The target is MymaA.19257.a.B3, a protein from Mycobacterium, and the chain shown may be a single domain of it.

Target sequence: MAHHHHHHKLGERVSRTEMTDVTPAQLGETKVRVLNASGRGGQAADVAGALKDLGFTQPTAANDPVYADTRLDCQGQIRFGTAGQATAAAVWLVAPCTELFNDGRADDSVDLVLGTDFTTLAHNDDIDAVLSSLRPGATQPPDPTLIAKIHASSC

Its binding site is largely helical. One stretch presents Lys52, Asp53 and Leu54, another presents Asp128, Leu131 and Ser132, and nearby loops add His123 and Arg135. The binder is a 124-residue nanobody that reaches this surface with all three CDR loops and is numbered sequentially, not by an antibody scheme.

Starting design: QVQLQESGGGLVQPGGSLRLSCAASGRISIFRPLGWFRQAPGKGREFVASIAGVSGYADYTDSVKGRFTISRDNAKNTMYLQMNNLKPEDTATYYCARPKGYSRSRAPELYDHWGQGTQVTVSS

Predicted structure:
């Protein structure tokens, strides 16, 4: 359940079970902004650079306007509208301990919001395998069993 | 288990060129960056260059910009360092390395796999 703040800021929490069933977008077809809500200067730019290095399309970085006067005291959030849910699923592979919010935006952009507990993008062989299926020229679709395994871990 | 092995070092005159290779014995994820470091006697390991896997973005320490080119061939599981216009101060043992995660870094402590090194000596 979203906090009692402003409904336009957070929207509706999306369940992990529902999101696990979404096929992640191709990395080159993503529109991602990394937003700093952690209080650590430069962290959003560093994470955007890592996403770009993985093949996400030209991620950008900024400070989070929702948590402008405070810090987000968690790992982070992924905010998206229904049009962006495939991109959000792709981001969620490398940020699996973030909270998922459908904020009702009409476009397909996705915000990855970094909280105070965020350290680095998650990495392991299962994540690498799914990311390989999201590249141009991939011959196999994303493996739903691997996606489920990635998200079965306790956060 | 990934093992990294450098080759291509040697003795060269100032102004000369060498090409270093870093071959991996196991599959290296194309999503993981790779880097070159060097260590001169009595000094710590110094960042030379790094390359992202997918984007191919390359980062270089200032003293080698314009002279060294890092590249990788993911099909061959190999990284290269083309070193042109070599100078005596480039003399060192050169190491290839892989970082712990997806982020490129200049800090050697953020790398968890290292080759054994190859010697480059630049001498008149």
């Amino acid at each position: 359940m979203a906090h009692h703040h402003h409904h336009h800021k957070l929207g509706e929490r999306v369940s992990r079970t529902e999101m696990t069933d979404v096929t992640p977008a191709q990395l080159g077809e993503t529109k991602v902004r990394v937003l700093n809500a952690s209080g650590r200067g430069g962290q959003a730019a560093d994470v955007a650079g890592a996403l770009k290095d993985l093949g996400f399309t030209q991620p950008t970085a900024a400070n989070d306007p929702v948590y402008a006067d405070t810090r987000l005291d968690c790992q982070g959030q992924i905010r998206f509208g229904t049009a962006g849910q495939a991109t959000a699923a792709a981001v969620w592979l490398v940020a699996p301990c973030t909270e998922l919010f459908n904020d009702g935006r009409a476009d397909d952009s996705v915000d990855l919001v970094l909280g105070t507990d965020f350290t680095t993008l998650a990495h392991n062989d299962d994540i690498d395998a799914v990311l390989s299926s999201l590249r141009p020229g991939a011959t196999q679709p994303p493996d739903p069993t691997l996606i489920a395994k990635i998200h079965a871990s306790s956060c | 288990q990934v093992q990294l092995q450098e080759s291509g070092g040697g003795l060269v005159q100032p102004g000369g060129s060498l090409r270093l290779s870093c071959a991996a014995s196991g599959r290296i994820s194309i999503f993981r960056p790779l880097g070159w470091f060097r260590q001169a006697p009595g000094k710590g390991r110094e960042f030379v260059a790094s390359i992202a896997g997918v984007s191919g973005y390359a980062d270089y320490t200032d003293s080698v910009k314009g002279r060294f080119t890092i590249s990788r061939d993911n099909a061959k599981n190999t990284m290269y360092l083309q070193m042109n216009n070599l100078k005596p101060e480039d003399t060192a043992t050169y190491y290839c390395a892989r970082p712990k995660g997806y982020s490129r870094s200049r800090a050697p402590e953020l790398y968890d796999h290292w080759g054994q090194g190859t010697q480059v000596t630049v001498s008149s």

Nothing here is measured in a laboratory: both the structures and the effects on binding are computed. Each round makes substitutions in the best design so far, called the reference, and compares the result with it.

The first round changes Phe31 to Met in CDR1, probably giving a better binder. The phenyl ring lies against target Leu54, Asp128, Leu131, Ser132 and Arg135, whereas methionine keeps only Leu54, Leu131 and Ser132. Binder Ser29 loses its hydrogen bond to target Asp128, but binder Tyr57 now meets target Lys52 and binder Tyr102 reaches target Leu131. A flexible nonpolar chain may suit the leucines while letting the other loops settle closer. The variant becomes the reference.

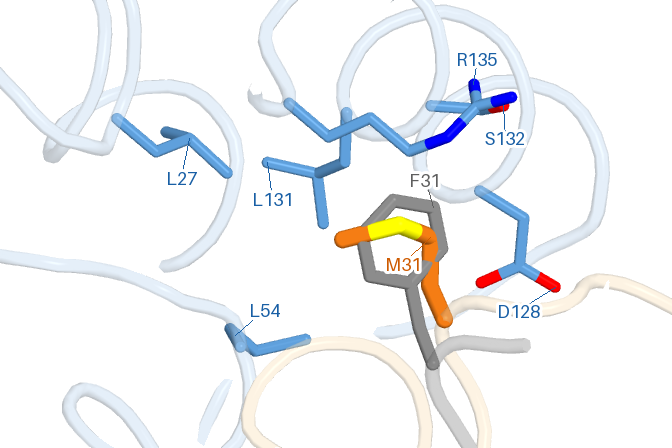
Phe31 to Met near target Leu54, Leu131 and Ser132, with the old side chain gray, the new one orange and target residues blue. These views use one predicted model apiece and draw its polar contacts as dashes; the description keeps to bonds found in a majority of the models.

Predicted affinity after Arg104 to Lys, in CDR3, is about the same. Both side chains form a salt bridge with target Asp53, which suggests that either positive group can serve here. The reference keeps its arginine.

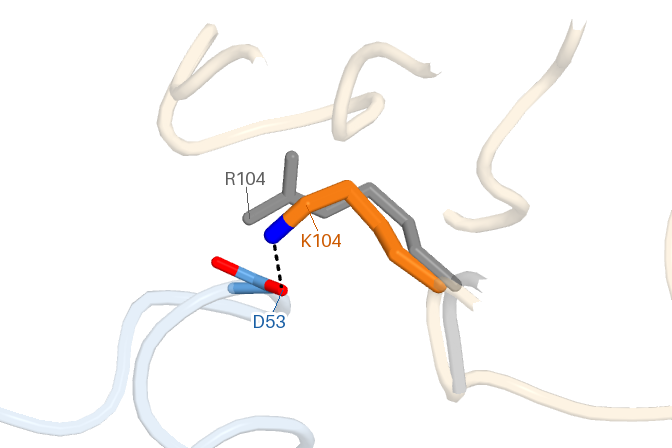
Arg104 to Lys beside target Asp53.

Tyr57 to Arg together with Leu110 to Asp yields a better binder in the prediction. In CDR2, arginine preserves the tyrosine's contact with target Lys52 and adds a salt bridge to target Asp53, although it brings two positive charges close together. CDR3 position 110 has no lasting contact with the target as either residue. The salt bridge is the likelier source of the gain, but this round cannot separate the substitutions. Both are carried forward.

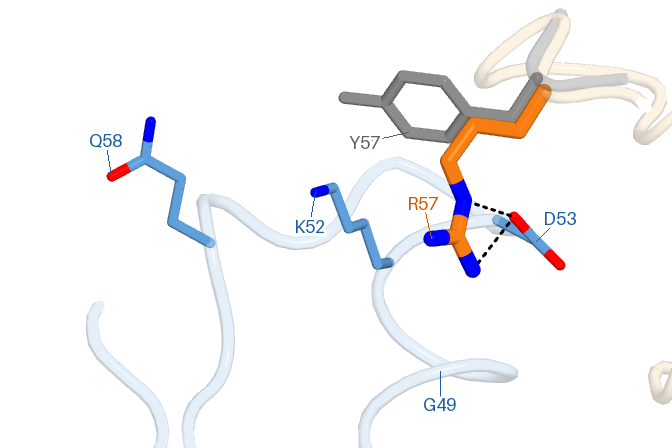
Tyr57 to Arg near target Gly49, Lys52 and Asp53.

With Arg32 to Gly in CDR1, binding is expected to be far weaker than the reference's. Arginine rests on target Asp128 and pairs with its charge, while glycine only grazes that residue, Leu54 and His123. Binder Ser29, Ile30 and Met31 each lose a contact too, and new backbone hydrogen bonds elsewhere do not compensate. The arginine appears to help position the whole loop, and it stays.

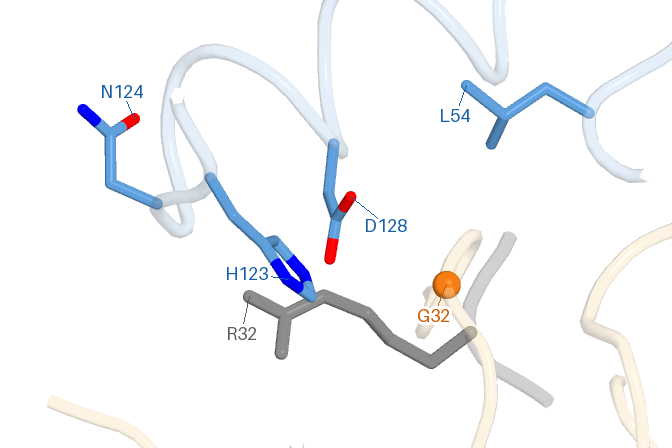
Arg32 to Gly near target His123, Asn124 and Asp128.

Changing Ser55 to His in CDR2 probably makes a much worse binder. Serine fits closely against target Asp53 and holds it with two kinds of hydrogen bond, one running from backbone to backbone. Histidine gives up all of this and lies on target Gly55 instead. The ring may be too large to allow the main chains so close an approach.

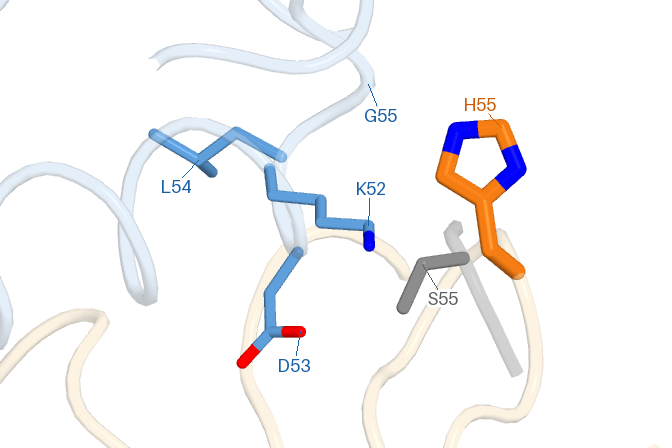
Ser55 to His beside target Asp53 and Gly55.

Modelled affinity falls sharply after Arg32 to Pro combined with Tyr102 to Asp. In the reference, Arg32 forms its salt bridge with target Asp128, while Tyr102 in CDR3 hydrogen-bonds to the same aspartate and nestles among target Leu54, His123, Ile127 and Leu131. The variant cannot be placed reliably on the target, so its contacts are unknown. Both partners of Asp128 are removed at once, and the loss cannot be divided between them.

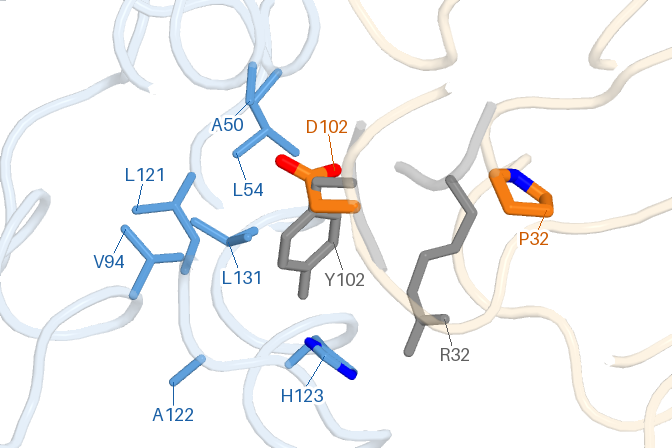
Arg32 to Pro and Tyr102 to Asp, laid onto the earlier design's pose, with target Leu54, Val94, His123 and Leu131.

Ser55 to His paired with Arg57 to Tyr gives a worse binder by computation. Histidine again trades target Asp53 for Gly55, and tyrosine touches target Lys52 without replacing the salt bridge. Both positions thus release Asp53. The penalty is nonetheless smaller than for His55 alone, which the contacts do not explain. The reference is unchanged.

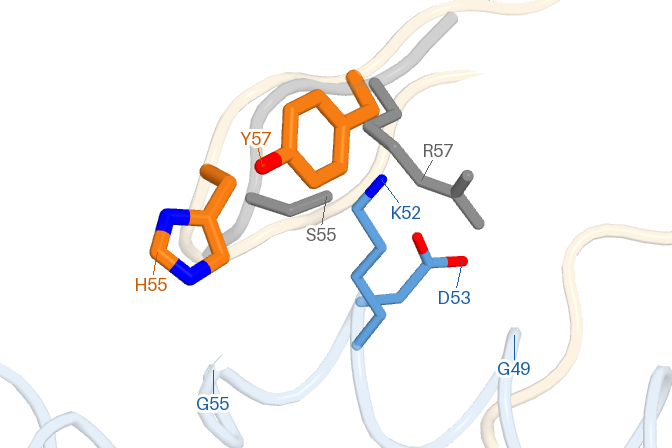
Ser55 to His and Arg57 to Tyr near target Lys52, Asp53 and Gly55.

For Tyr102 to Val, we would expect much weaker binding than the reference's. No dependable bound arrangement emerges. Valine is nonpolar but short and branched, so it presumably cannot span the surface from target Leu54 to Leu131 as the ring does, and it has no hydroxyl to offer target Asp128.

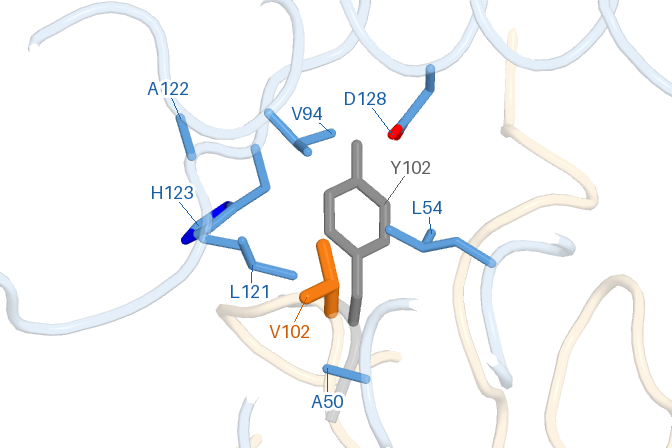
Tyr102 to Val among target Leu54, Val94, His123 and Asp128.

The variant carrying Ile30 to Asp and Arg57 to Tyr is probably a far poorer binder. In CDR1, isoleucine's packing against target Arg135 gives way to a salt bridge. Tyr57, meanwhile, only brushes target Asp53, losing both the charge pair and the contact with Lys52, while binder Val54 gains a backbone hydrogen bond to Asp53. Neither substitution is isolated, but a new salt bridge clearly does not guarantee a better prediction. Both are dropped.

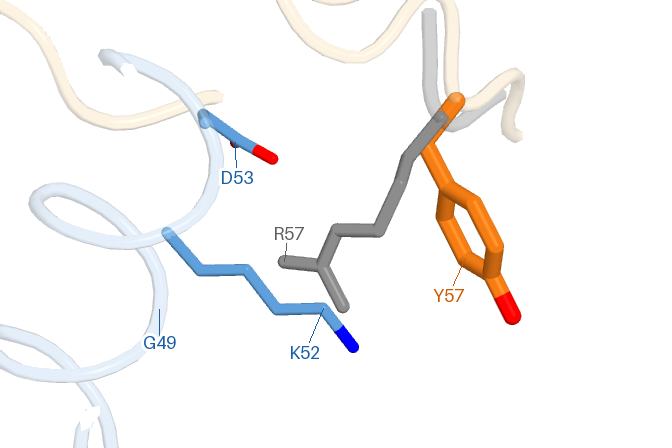
Arg57 to Tyr near target Gly49, Lys52 and Asp53.

After Ser55 to Arg, predicted affinity is greatly reduced. A positive charge might seem a natural partner for target Asp53, yet the long side chain bonds to the backbone of target Phe56 instead, and all of serine's contacts with the aspartate disappear. Binder Arg32 also stops packing against target Asp128. As with histidine, fit seems to be the difficulty.

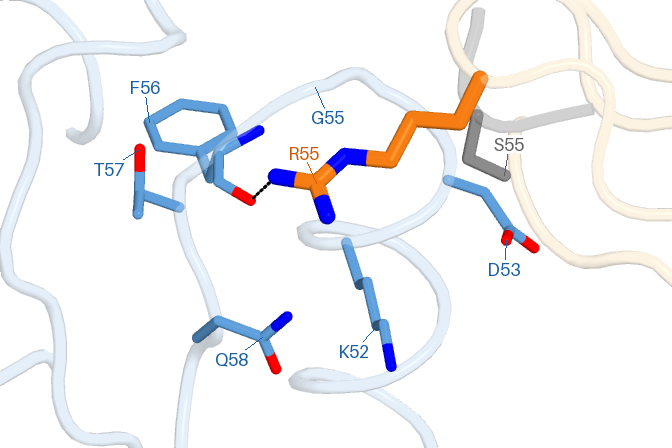
Ser55 to Arg near target Asp53, Gly55 and Phe56.

Arg32 to Ser with Arg104 to Asn produces a worse binder in the model. Serine hydrogen-bonds to target His123 and Asp128 in place of the salt bridge, and asparagine makes no steady contact where arginine paired with target Asp53. Binder Arg98 finds target His123 and Asp125, while binder Arg57 leaves target Lys52. Neutral polar groups seem an incomplete replacement for the two charges, though the share of each is unknown. Both arginines remain.

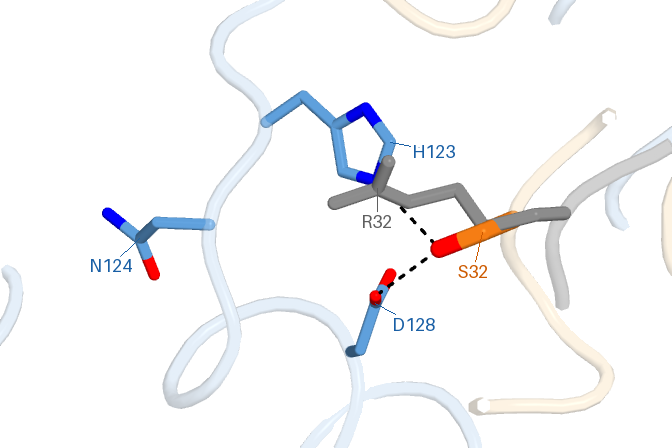
Arg32 to Ser near target His123, Asn124 and Asp128.

With Arg57 to Lys, binding is expected to be weaker than the reference's. The charge is conserved, yet lysine holds neither the salt bridge to target Asp53 nor the contact with Lys52. Arginine's longer reach and broad guanidinium group probably matter here, in contrast to position 104. This also supports a role for Arg57 in the earlier gain that it shares with Asp110.

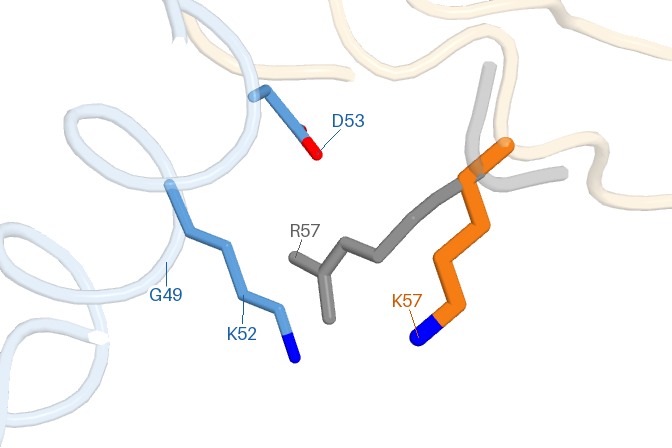
Arg57 to Lys near target Gly49, Lys52 and Asp53.

Replacing Tyr102 with Leu probably gives a much worse binder. Leucine is larger than valine and chemically suited to target Leu54, Ile127 and Leu131, but again the model finds no convincing complex. Nonpolar bulk alone appears insufficient. The flat ring, the hydroxyl that bonds to target Asp128, or both may be needed.

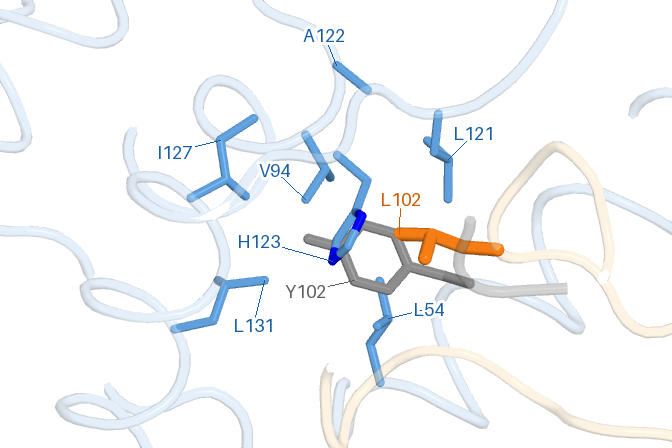
Tyr102 to Leu among target Leu54, His123, Ile127 and Leu131.

Computed affinity drops steeply after Val54 to Tyr in CDR2. Valine sits against target Leu54 and Gly55, and tyrosine keeps both while extending to target Arg135 and Pro136. The added contacts do not account for the loss, although a large ring may be awkward to accommodate beside the closely fitted binder Ser55. Valine is retained.

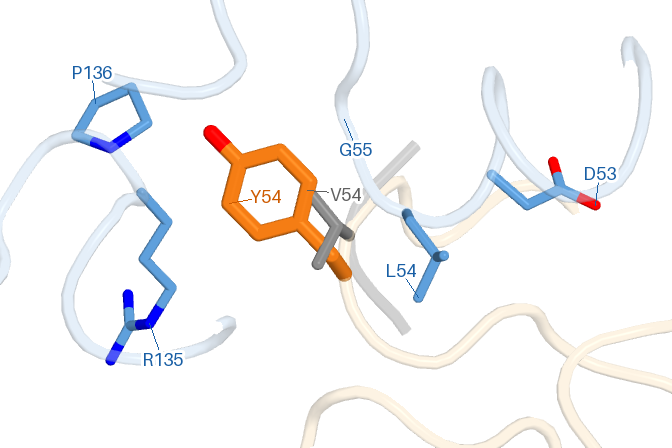
Val54 to Tyr near target Leu54, Gly55, Arg135 and Pro136.

Tyr102 to Asp, now on its own, is predicted to make a far worse binder. The complex is once more too uncertain for contacts to be read. Aspartate removes the ring and would put a negative charge among nonpolar target residues, close to Asp128. This substitution is enough for a large loss without Pro32, whose own effect remains unknown.

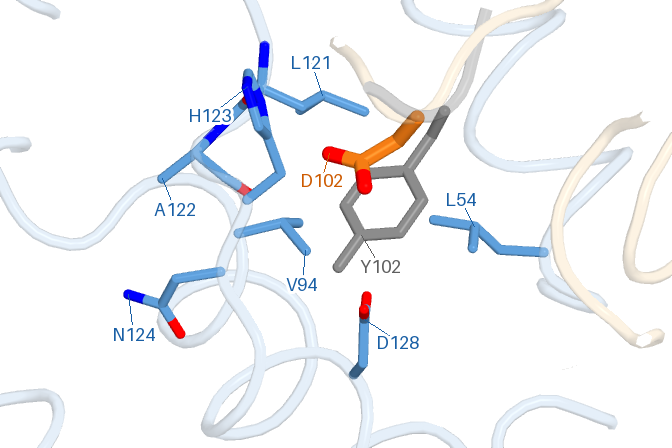
Tyr102 to Asp, laid onto the earlier design's pose, near target Leu54, His123 and Asp128.

For Pro33 to Ile in CDR1, we would expect stronger binding than the reference's. Proline has no persistent contact with the target, and isoleucine only just reaches target Asp53, so direct contact explains little. Removing proline's backbone constraint may let the loop present the neighbouring Met31 and Arg32 more favorably. The variant becomes the reference.

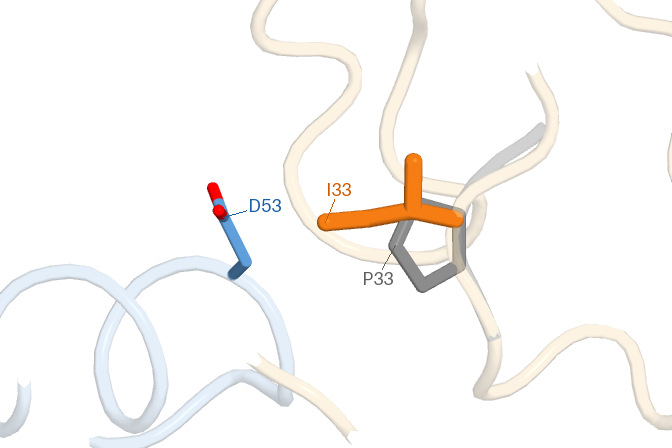
Pro33 to Ile beside target Asp53.

Ser55 to His, made in this new reference, probably gives a worse binder, though by less than when it is made alone with Pro33 present. Histidine now keeps the packing and a hydrogen bond with target Asp53 and adds a bond to the backbone of target Lys52, while binder Met31 gains contact with target Asp128. Still missing is the backbone-to-backbone bond with Asp53. Every replacement of Ser55 loses it, which suggests that it is central to serine's advantage.

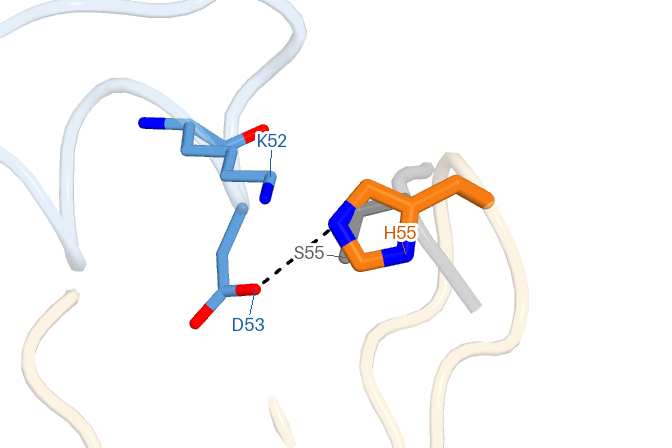
Ser55 to His beside target Lys52 and Asp53.

The best design overall carries Phe31 to Met, Pro33 to Ile, Tyr57 to Arg and Leu110 to Asp. It is predicted to bind far better than the starting design, and its interface is modelled with confidence. In this complex, Arg57 also hydrogen-bonds to the backbone of target Gly49, and Tyr102 extends its packing to target Val94.

Final design: QVQLQESGGGLVQPGGSLRLSCAASGRISIMRILGWFRQAPGKGREFVASIAGVSGRADYTDSVKGRFTISRDNAKNTMYLQMNNLKPEDTATYYCARPKGYSRSRAPEDYDHWGQGTQVTVSS

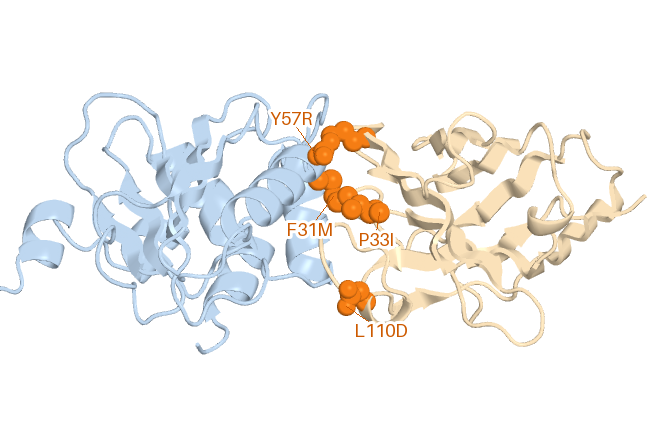
The whole final complex, with the target pale blue, the binder pale orange and side chains that differ from the start as orange spheres.

For this target, the predictions favor a binder that engages both Asp53 and Asp128 and covers the nonpolar surface around Leu54 and Leu131. On the Asp128 side, they favor Arg32 for its salt bridge and Tyr102 for its ring and hydroxyl, with flexible Met31 against the leucines and isoleucine rather than proline at binder position 33. On the Asp53 side, they favor a small serine at binder position 55 that allows the backbones to pair, arginine specifically at 57, and either arginine or lysine at 104. Compact Val54 suits its place, Ile30 and Lys100 supply contacts with target Arg135 and His123 that no round isolates, and Asp110 has no established benefit of its own.

The predictions disfavor bulky side chains at binder positions 54 and 55, aliphatic or acidic replacements for Tyr102, and removal of the Arg32 side chain. An extra contact or a conserved charge is no assurance of a gain, since this surface appears to reward the right reach and shape as much as the right chemistry.